# An antibody Fv against a VapC family toxin

The target was a type II toxin-antitoxin system VapC family toxin from Pseudomonadota.

Target sequence: MHVDASALTAMLLREPERDEFIDRLTLPGNKTTSAVSVLETIMAVRRALGAGTDALEAVRSILDKAQIEIAPIDESLIDGLADTHLRYGKGSGSPARLNLGDCFSYALAKRAQVPLLYKGDDFSHTDLA

Starting Fv, numbered sequentially along each chain: VH: QVQLVQSGAEVKKPGSSVKVSCKASGGTFSNYAYSWVRQAPGQGLEWMGGILPIFGLTNYAQKFQGRVTITADESTSTAYMELSSLRSEDTAVYYCARDGASDSREYDMLVWGQGTMVTVSS VL: QSVLTQPPSVSGAPGQRVTISCTGGNSNIRGSNDVHWYQQLPGAAPKLLIYGNDIRPSGVPDRFSGSQSGTSASLAITGLQADDEADYYCQSVKNFLNPGFFGGGTQLTVL

The two are predicted to dock like this:
């Protein structure tokens, strides 16, 4: 399973979906996220708590505890990213309206042929819903 | 019926550090937020910082940033607060408190420890 | 250091109603901030009376109530009893692990 920043943020800030996401992370199988999703999570935590929070260390703790690995972003992802933006990106006409970070999460989940763990409406308008 | 039991009173000299413990019993530990609040003699309540133990997420009041360290040990169900470079104005009762966790956006202090008196005198 | 203003003291006779105000201006109470109320009996740790502006935790009698309007919040106590003699603190909260300051406290005397 590939983990989007929205799910990481929900677990760290104890949003209503946290317990569900923790339970899904206990299921067998490889778990990945990306450096882009890590940065998005840090930014969301800092927005909520302020710049003095230990956001990076908290994200590293969740990655370690849930055994979430970093999926590489390299040349093999370029075609997938471009196709994701065309189909679901802002300006595509899709109700998904994926932002930059969402496009990486979607493309990484599709490359690995795994489900996406997420919160909110954006990905619910994709074939990863 | 969760209870928070804090470590005993301490007398400290200026410039030293104090570490207060807060042991949770009778319930779960890691999924609740733990706050540290102090009260100087005859004064009001002052939030110092808090922790979510399951992920080690901390935040501190700006007044205490750089002097306070809040930690938790999930294996012993214990939260800790360490205050360094103590001054006489740090003489206070130090409380730990756990929230209710009824809503992720409701950060309250539902269960309180008994308090720990820290006296800083030369 | 407190940005929330409470009256330093209020008083009432047994059986009466009192209110304690908490005024924080635009940035502390207005908007999405929740207000919590705490009671501190002499020599005791604080106790949560009201959270989320108006919600009582289990075990708090319904003669304690909270409300919010504009830049102000209020704690109301009806049917005053001698055991209500305590200090009362408000606190506004912005987000998880990011509370605002406590109010300065209000000493309630039951005459």
């Amino acid at each position: 399973m590939h983990v989007d920043a929205s799910a990481l943020t929900a677990m760290l800030l104890r949003e209503p979906e946290r317990d569900e996401f923790i339970d899904r992370l206990t299921l067998p199988g490889n778990k990945t996220t990306s450096a882009v999703s890590v940065l998005e999570t840090i930014m969301a935590v800092r927005r909520a708590l302020g710049a003095g929070t230990d956001a990076l260390e908290a994200v590293r703790s969740i990655l370690d505890k849930a055994q979430i690995e970093i999926a590489p972003i390299d040349e093999s992802l370029i075609d997938g990213l471009a196709d994701t933006h065309l189909r679901y990106g802002k300006g595509s006409g899709s109700p998904a309206r994926l932002n930059l970070g969402d496009c990486f999460s979607y493309a990484l989940a599709k490359r690995a042929q795994v489900p996406l763990l997420y919160k909110g409406d954006d990905f619910s308008h994709t074939d990863l819903a | 019926q969760v209870q928070l039991v804090q470590s005993g009173a301490e007398v400290k000299k200026p410039g030293s550090s104090v570490k207060v413990s807060c042991k949770a019993s009778g319930g779960t530990f890691s999924n609740y937020a733990y706050s540290w609040v102090r009260q100087a003699p005859g004064q009001g309540l002052e939030w110092m910082g808090g922790i979510l133990p399951i992920f080690g997420l901390t935040n501190y009041a700006q007044k205490f940033q750089g002097r306070v360290t809040i930690t938790a040990d999930e294996s012993t169900s214990t939260a800790y607060m360490e205050l360094s470079s103590l001054r006489s104005e740090d003489t206070a009762v130090y409380y730990c408190a756990r929230d209710g966790a009824s809503d992720s956006r409701e950060y309250d202090m539902l269960v309180w420890g008994q308090g720990t008196m820290v006296t800083v005198s030369s | 250091q407190s940005v929330l203003t409470q009256p330093p003291s209020v008083s009432g006779a047994p059986g009466q109603r009192v209110t304690i105000s908490c005024t924080g201006g635009n940035s502390n109470i207005r908007g999405s901030n929740d207000v919590h109320w705490y009671q501190q009996l002499p020599g005791a740790a604080p106790k949560l009376l009201i959270y989320g502006n108006d919600i009582r935790p289990s075990g708090v009698p319904d003669r304690f109530s909270g409300s919010q309007s504009g830049t102000s919040a209020s704690l109301a106590i009806t049917g005053l009893q001698a055991d209500d003699e305590a200090d009362y603190y408000c606190q506004s909260v912005k987000n998880f692990l990011n509370p605002g300051f406590f109010g300065g406290g209000t000493q309630l005397t039951v005459l």

All structures and outcomes described here were computed, and none was measured in an experiment.

## The contacts around target R14 and L49

The first variant combined heavy-chain D99→H with light-chain F96→K, and was expected to bind more weakly than the starting design. Heavy-chain D99, in CDR-H3, had formed a salt bridge with target R14, while light-chain F96, in CDR-L3, had rested against target L13 and R14. The histidine found no steady partner, and the Fv settled into a different pose, with the new lysine bridging to target D54 and touching target E57, where it also made a backbone hydrogen bond. Losing both an acid and an aromatic ring beside the arginine probably loosened that anchor, though the two swaps could not be judged separately. The starting design remained the current lead.

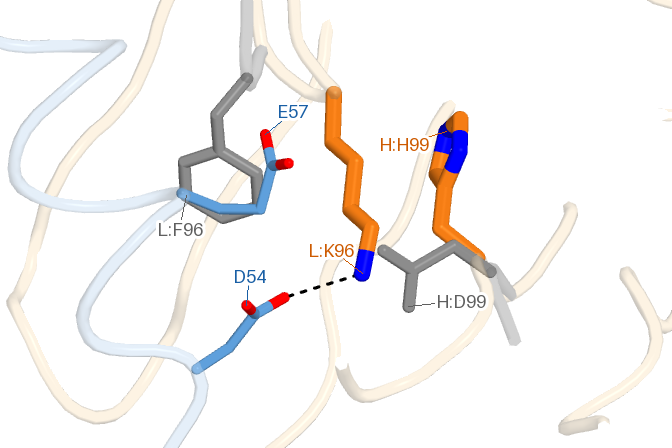
Light-chain F96→K and heavy-chain D99→H near target D54 and E57, with the old binder laid onto the new pose, old side chains in gray, new ones in orange and target residues in blue. The close-ups each come from a single predicted structure, whose polar contacts are dashed; the discussion ignores those that don't recur across predictions.

With light-chain L97→F, the modelled complex weakened sharply. This CDR-L3 leucine had nestled against L49 on a target helix, and with phenylalanine there the Fv could no longer be placed reliably. Both residues are hydrophobic, so the likely difficulty was fitting a larger, flat ring where the leucine had sat.

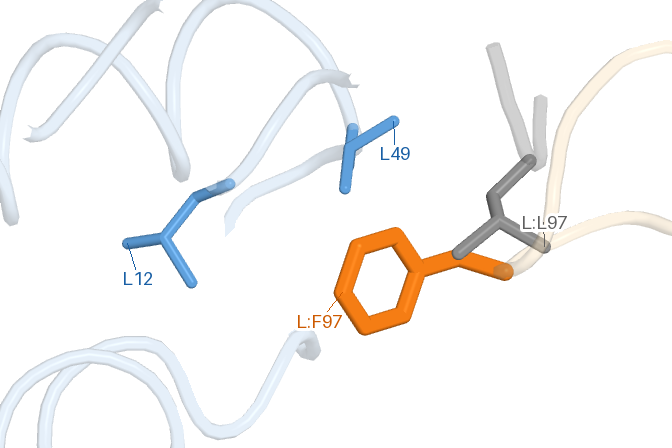
Light-chain L97→F beside target L12 and L49.

Pairing heavy-chain I54→L with heavy-chain D99→S led to a large loss of predicted affinity. Heavy-chain I54, in CDR-H2, had made a backbone hydrogen bond to target K65, and D99 had paired with target R14. No trustworthy pose emerged to show what replaced them. Serine cannot supply the aspartate's charge, and leucine might have shifted the loop, so either swap or both could have been responsible.

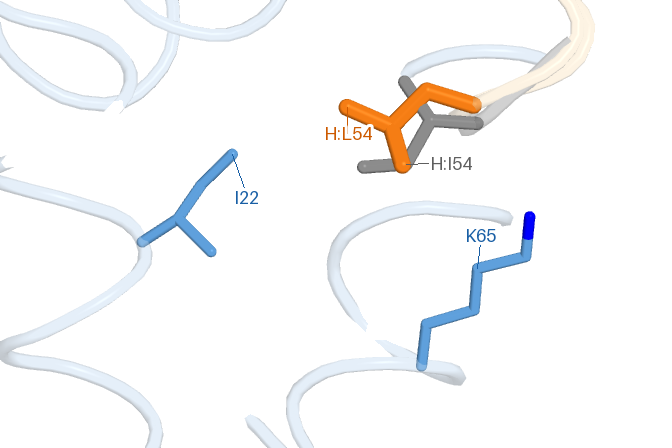
Heavy-chain I54→L with target I22 and K65.

The light-chain L97→I variant was predicted to engage the target far less strongly than the current lead did. The leucine's contact with target L49 again gave way to an uncertain docking. Isoleucine has the same size as leucine but branches closer to the backbone. Taken with the phenylalanine result, this suggested that the site depended on leucine's particular shape.

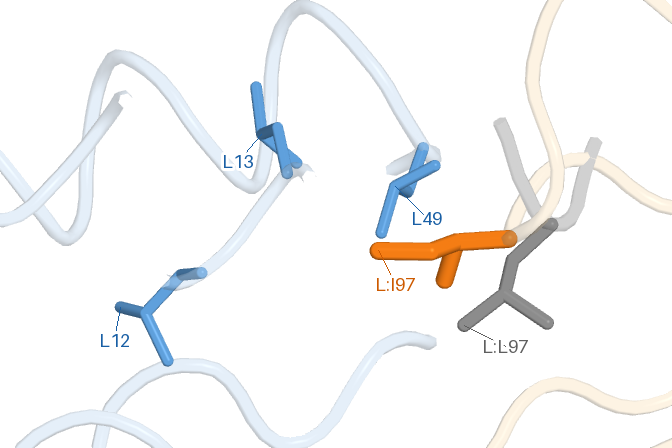
Light-chain L97→I among target L12, L13 and L49.

## CDR-H2 and CDR-L3 against the target helices

The heavy-chain L57→R variant was expected to bind much more weakly than the current lead. This CDR-H2 leucine had lain against target L49 and A58, a nonpolar patch on the helices, and the arginine version had no convincing bound arrangement. Such a surface would offer little to compensate for burying a long, charged side chain.

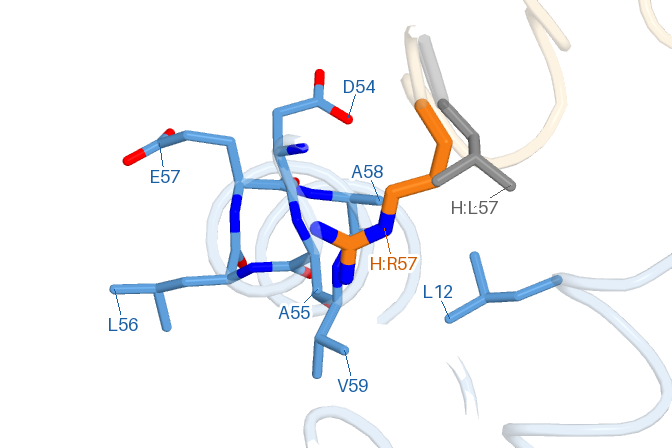
Heavy-chain L57→R, laid onto the earlier design's pose, with target L12 and the stretch from D54 to V59.

Owing to heavy-chain L57→I, the predicted complex also weakened greatly. The packing against target L49 and A58 was replaced by no dependable pose, even though the side chain stayed hydrophobic. Charge therefore could not explain both results at this position, and a close steric fit to leucine seemed the better reading.

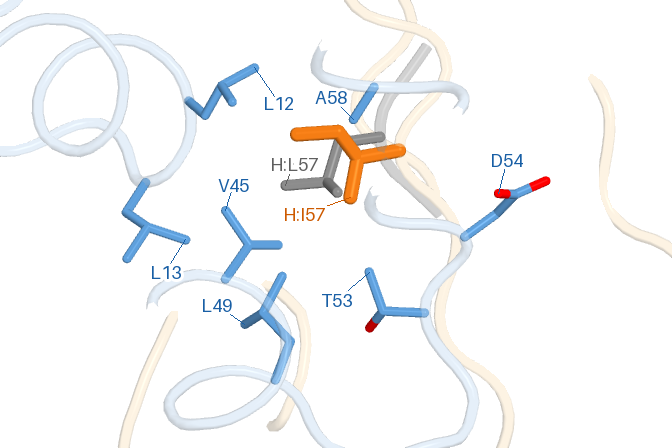
Heavy-chain L57→I with surrounding target residues, including V45, L49, T53 and A58.

Heavy-chain F55→K together with light-chain N98→Q brought a steep fall in predicted affinity. The CDR-H2 phenylalanine had sat in a hydrophobic pocket formed by target M11, L12, I22 and I62, with a backbone hydrogen bond to target S61. The CDR-L3 asparagine had hydrogen-bonded to the backbone of target A48 and leaned on target L49. The variant could not be docked with confidence. Lysine would be an awkward occupant of that pocket, but the longer glutamine might also have contributed. The starting design was still the current lead.

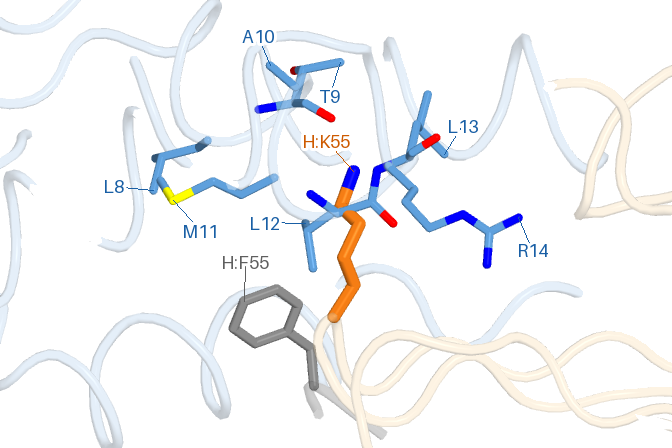
Heavy-chain F55→K, laid onto the earlier design's pose, beside target L8 through R14.

The light-chain N98→G variant engaged the target more strongly in the prediction than the current lead did. Glycine gave up the hydrogen bond to target A48 and only grazed target L49, so the contacts did not explain the gain. Perhaps its flexible backbone let CDR-L3 settle with less strain. This variant became the current lead.

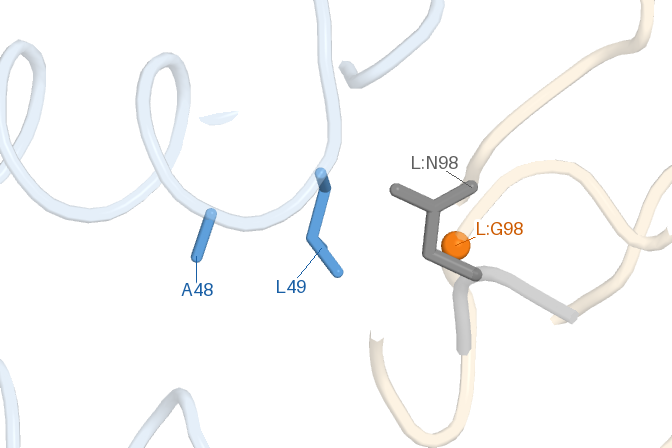
Light-chain N98→G next to target A48 and L49.

## The tip of CDR-H2

Adding heavy-chain G56→R was expected to give stronger binding than the current lead. The glycine had made no lasting contact, whereas arginine formed a salt bridge with target E57 and lay against target S61. Elsewhere, a main-chain hydrogen bond between heavy-chain T58 and target D54 disappeared, as did the packing of light-chain L97 on target L49. Reaching an acid on the helix apparently outweighed those losses, and the arginine was carried forward with light-chain G98.

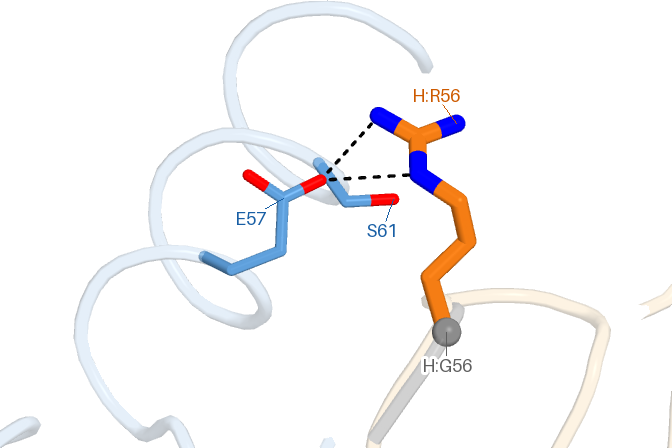
Heavy-chain G56→R with target E57 and S61.

With the reversal heavy-chain R56→G and the swap heavy-chain S102→K, the computed complex weakened. Glycine lost the salt bridge to target E57 and the contact with target S61, while position 102 in CDR-H3 made no steady contact as either serine or lysine. Since the previous variant had isolated the benefit of the arginine, its removal was the likelier cause. The current lead was kept.

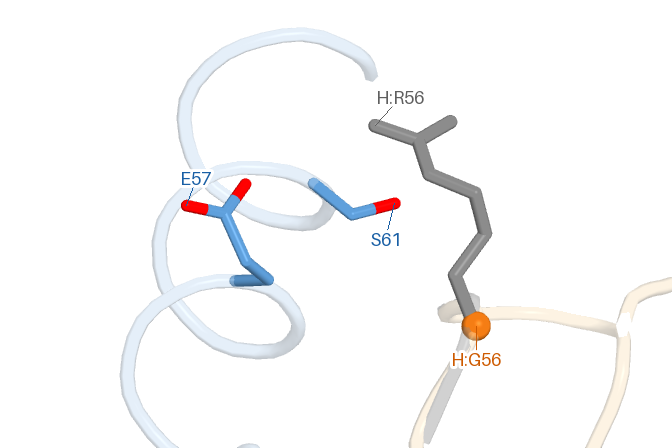
Heavy-chain R56→G beside target E57 and S61.

Heavy-chain F55→W with light-chain S32→G yielded a gain in predicted affinity. Tryptophan kept the phenylalanine's contacts with target M11, L12, I22 and I62 and the backbone hydrogen bond to target S61. It also reached target K65 and hydrogen-bonded to the backbone of target M11, something an indole NH can do and a phenyl ring cannot. Heavy-chain A101 gained a backbone hydrogen bond to target R18, while heavy-chain R56 came away from target S61.

Light-chain position 32, in CDR-L1, had no steady contact before or after. The tryptophan was thus the more natural explanation, although no variant separated the two swaps. Both passed into the current lead.

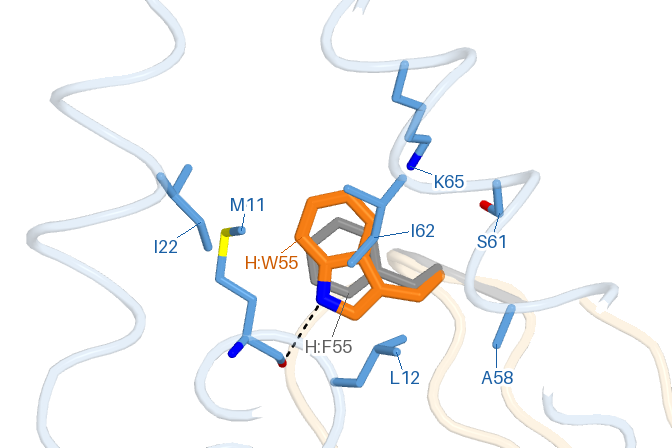
Heavy-chain F55→W among target M11, L12, I22, A58, S61, I62 and K65.

## CDR-L3, CDR-H3 and the surface near target R14 and R18

The light-chain F96→L variant was expected to bind about as well as the current lead. Leucine covered target L13 and R14 as phenylalanine had, suggesting that a nonpolar side chain could serve here without being aromatic. The backbone hydrogen bond from heavy-chain A101 to target R18 was lost at no evident cost. The swap was not adopted.

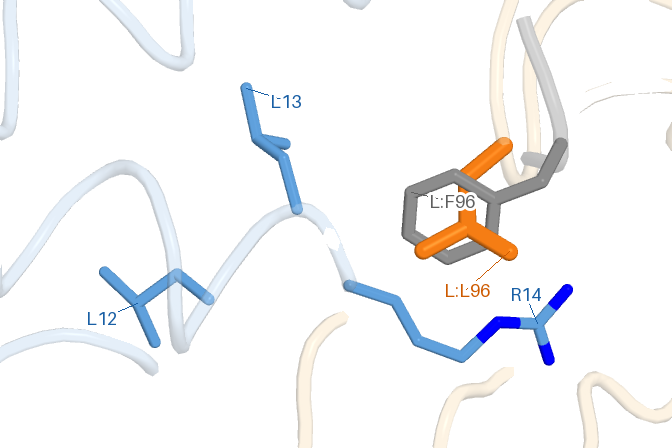
Light-chain F96→L with target L12, L13 and R14.

After heavy-chain E106→L, the modelled complex held together much as before. Neither the glutamate nor the leucine at this CDR-H3 position made a persistent contact with the target, which probably explained why so large a chemical change mattered so little. The current lead kept its glutamate.

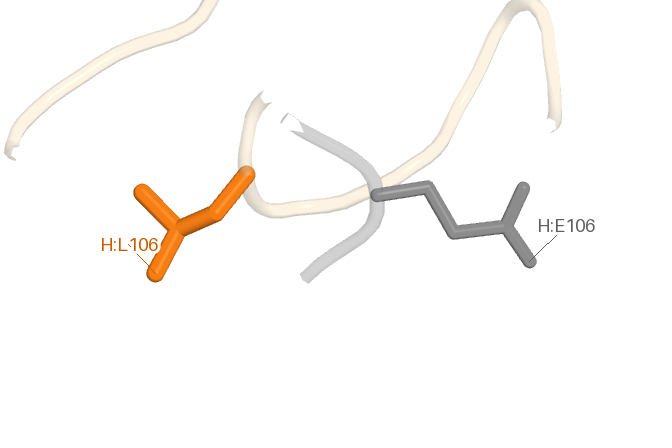
Heavy-chain E106→L, with the old binder laid onto the new pose and no target residue close enough to be drawn.

Heavy-chain A101→E left predicted affinity roughly level. The alanine's backbone hydrogen bond to target R18 disappeared, and the glutamate found no stable partner despite the arginines on this side of the target. Once again that hydrogen bond looked dispensable, and the current lead was unchanged.

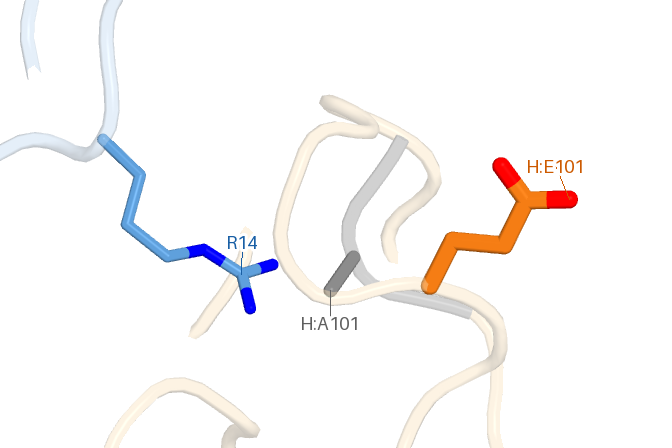
Heavy-chain A101→E near target R14.

The variant carrying heavy-chain A33→L and light-chain F96→Y was predicted to engage the target less strongly than the current lead did. Heavy-chain position 33, in CDR-H1, only brushed target R14 with either side chain. The tyrosine kept the contact with target L13 but exchanged target R14 for A48. Its hydroxyl may have redirected the ring, or the larger leucine may have crowded neighbouring loops, and the pairing left that unresolved. Neither swap was retained.

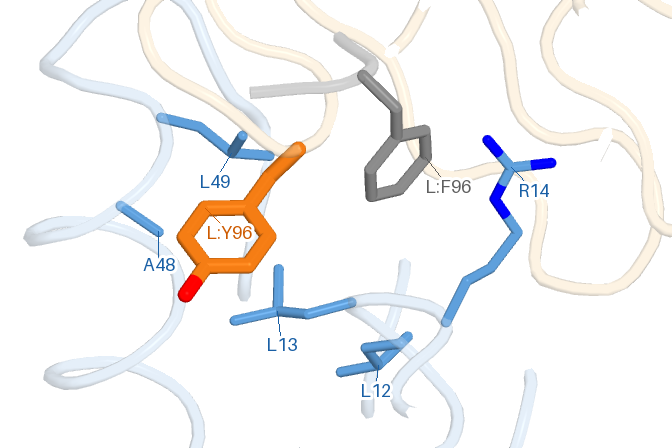
Light-chain F96→Y with target L12, L13, R14, A48 and L49.

## The interface as a whole

The best design overall carried heavy-chain F55→W and G56→R with light-chain S32→G and N98→G. It was predicted to bind far better than the starting Fv, through a confidently modelled interface.

Final sequence: VH: QVQLVQSGAEVKKPGSSVKVSCKASGGTFSNYAYSWVRQAPGQGLEWMGGILPIWRLTNYAQKFQGRVTITADESTSTAYMELSSLRSEDTAVYYCARDGASDSREYDMLVWGQGTMVTVSS VL: QSVLTQPPSVSGAPGQRVTISCTGGNSNIRGGNDVHWYQQLPGAAPKLLIYGNDIRPSGVPDRFSGSQSGTSASLAITGLQADDEADYYCQSVKNFLGPGFFGGGTQLTVL

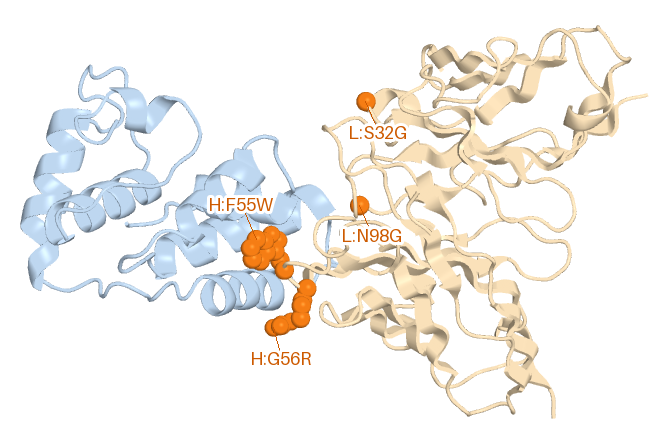
The whole final complex, with the target in pale blue, the binder in pale orange and the side chains that differ from the start as orange spheres.

The predictions favored an interface built around CDR-H2. Heavy-chain position 55 suited a large aromatic residue, tryptophan in the best design, in the pocket of target M11, L12, I22 and I62. Next to it, heavy-chain R56 paired with target E57, and heavy-chain L57 fitted against target L49 and A58. Hydrogen bonds involving the backbone tied heavy-chain T58, N59 and Y60 to the target loop at G52 and T53. Acids at heavy-chain E74 and D99 met target K65 and R14, respectively.

On the light chain, the predictions favored phenylalanine or leucine at 96 against target L13 and R14, leucine at 97, and glycine over asparagine at 98. In the final model, light-chain L97 again touched target L49, and light-chain N95 hydrogen-bonded to the backbone of target A48.

The clearest things to avoid were replacements of heavy-chain L57 or light-chain L97, where even isoleucine caused a large predicted loss. Removing heavy-chain D99 or putting lysine on the nonpolar contacts also looked unfavorable, though those swaps were only tested in pairs. Heavy-chain positions 101 and 106 tolerated the swaps tried but offered no predicted gain.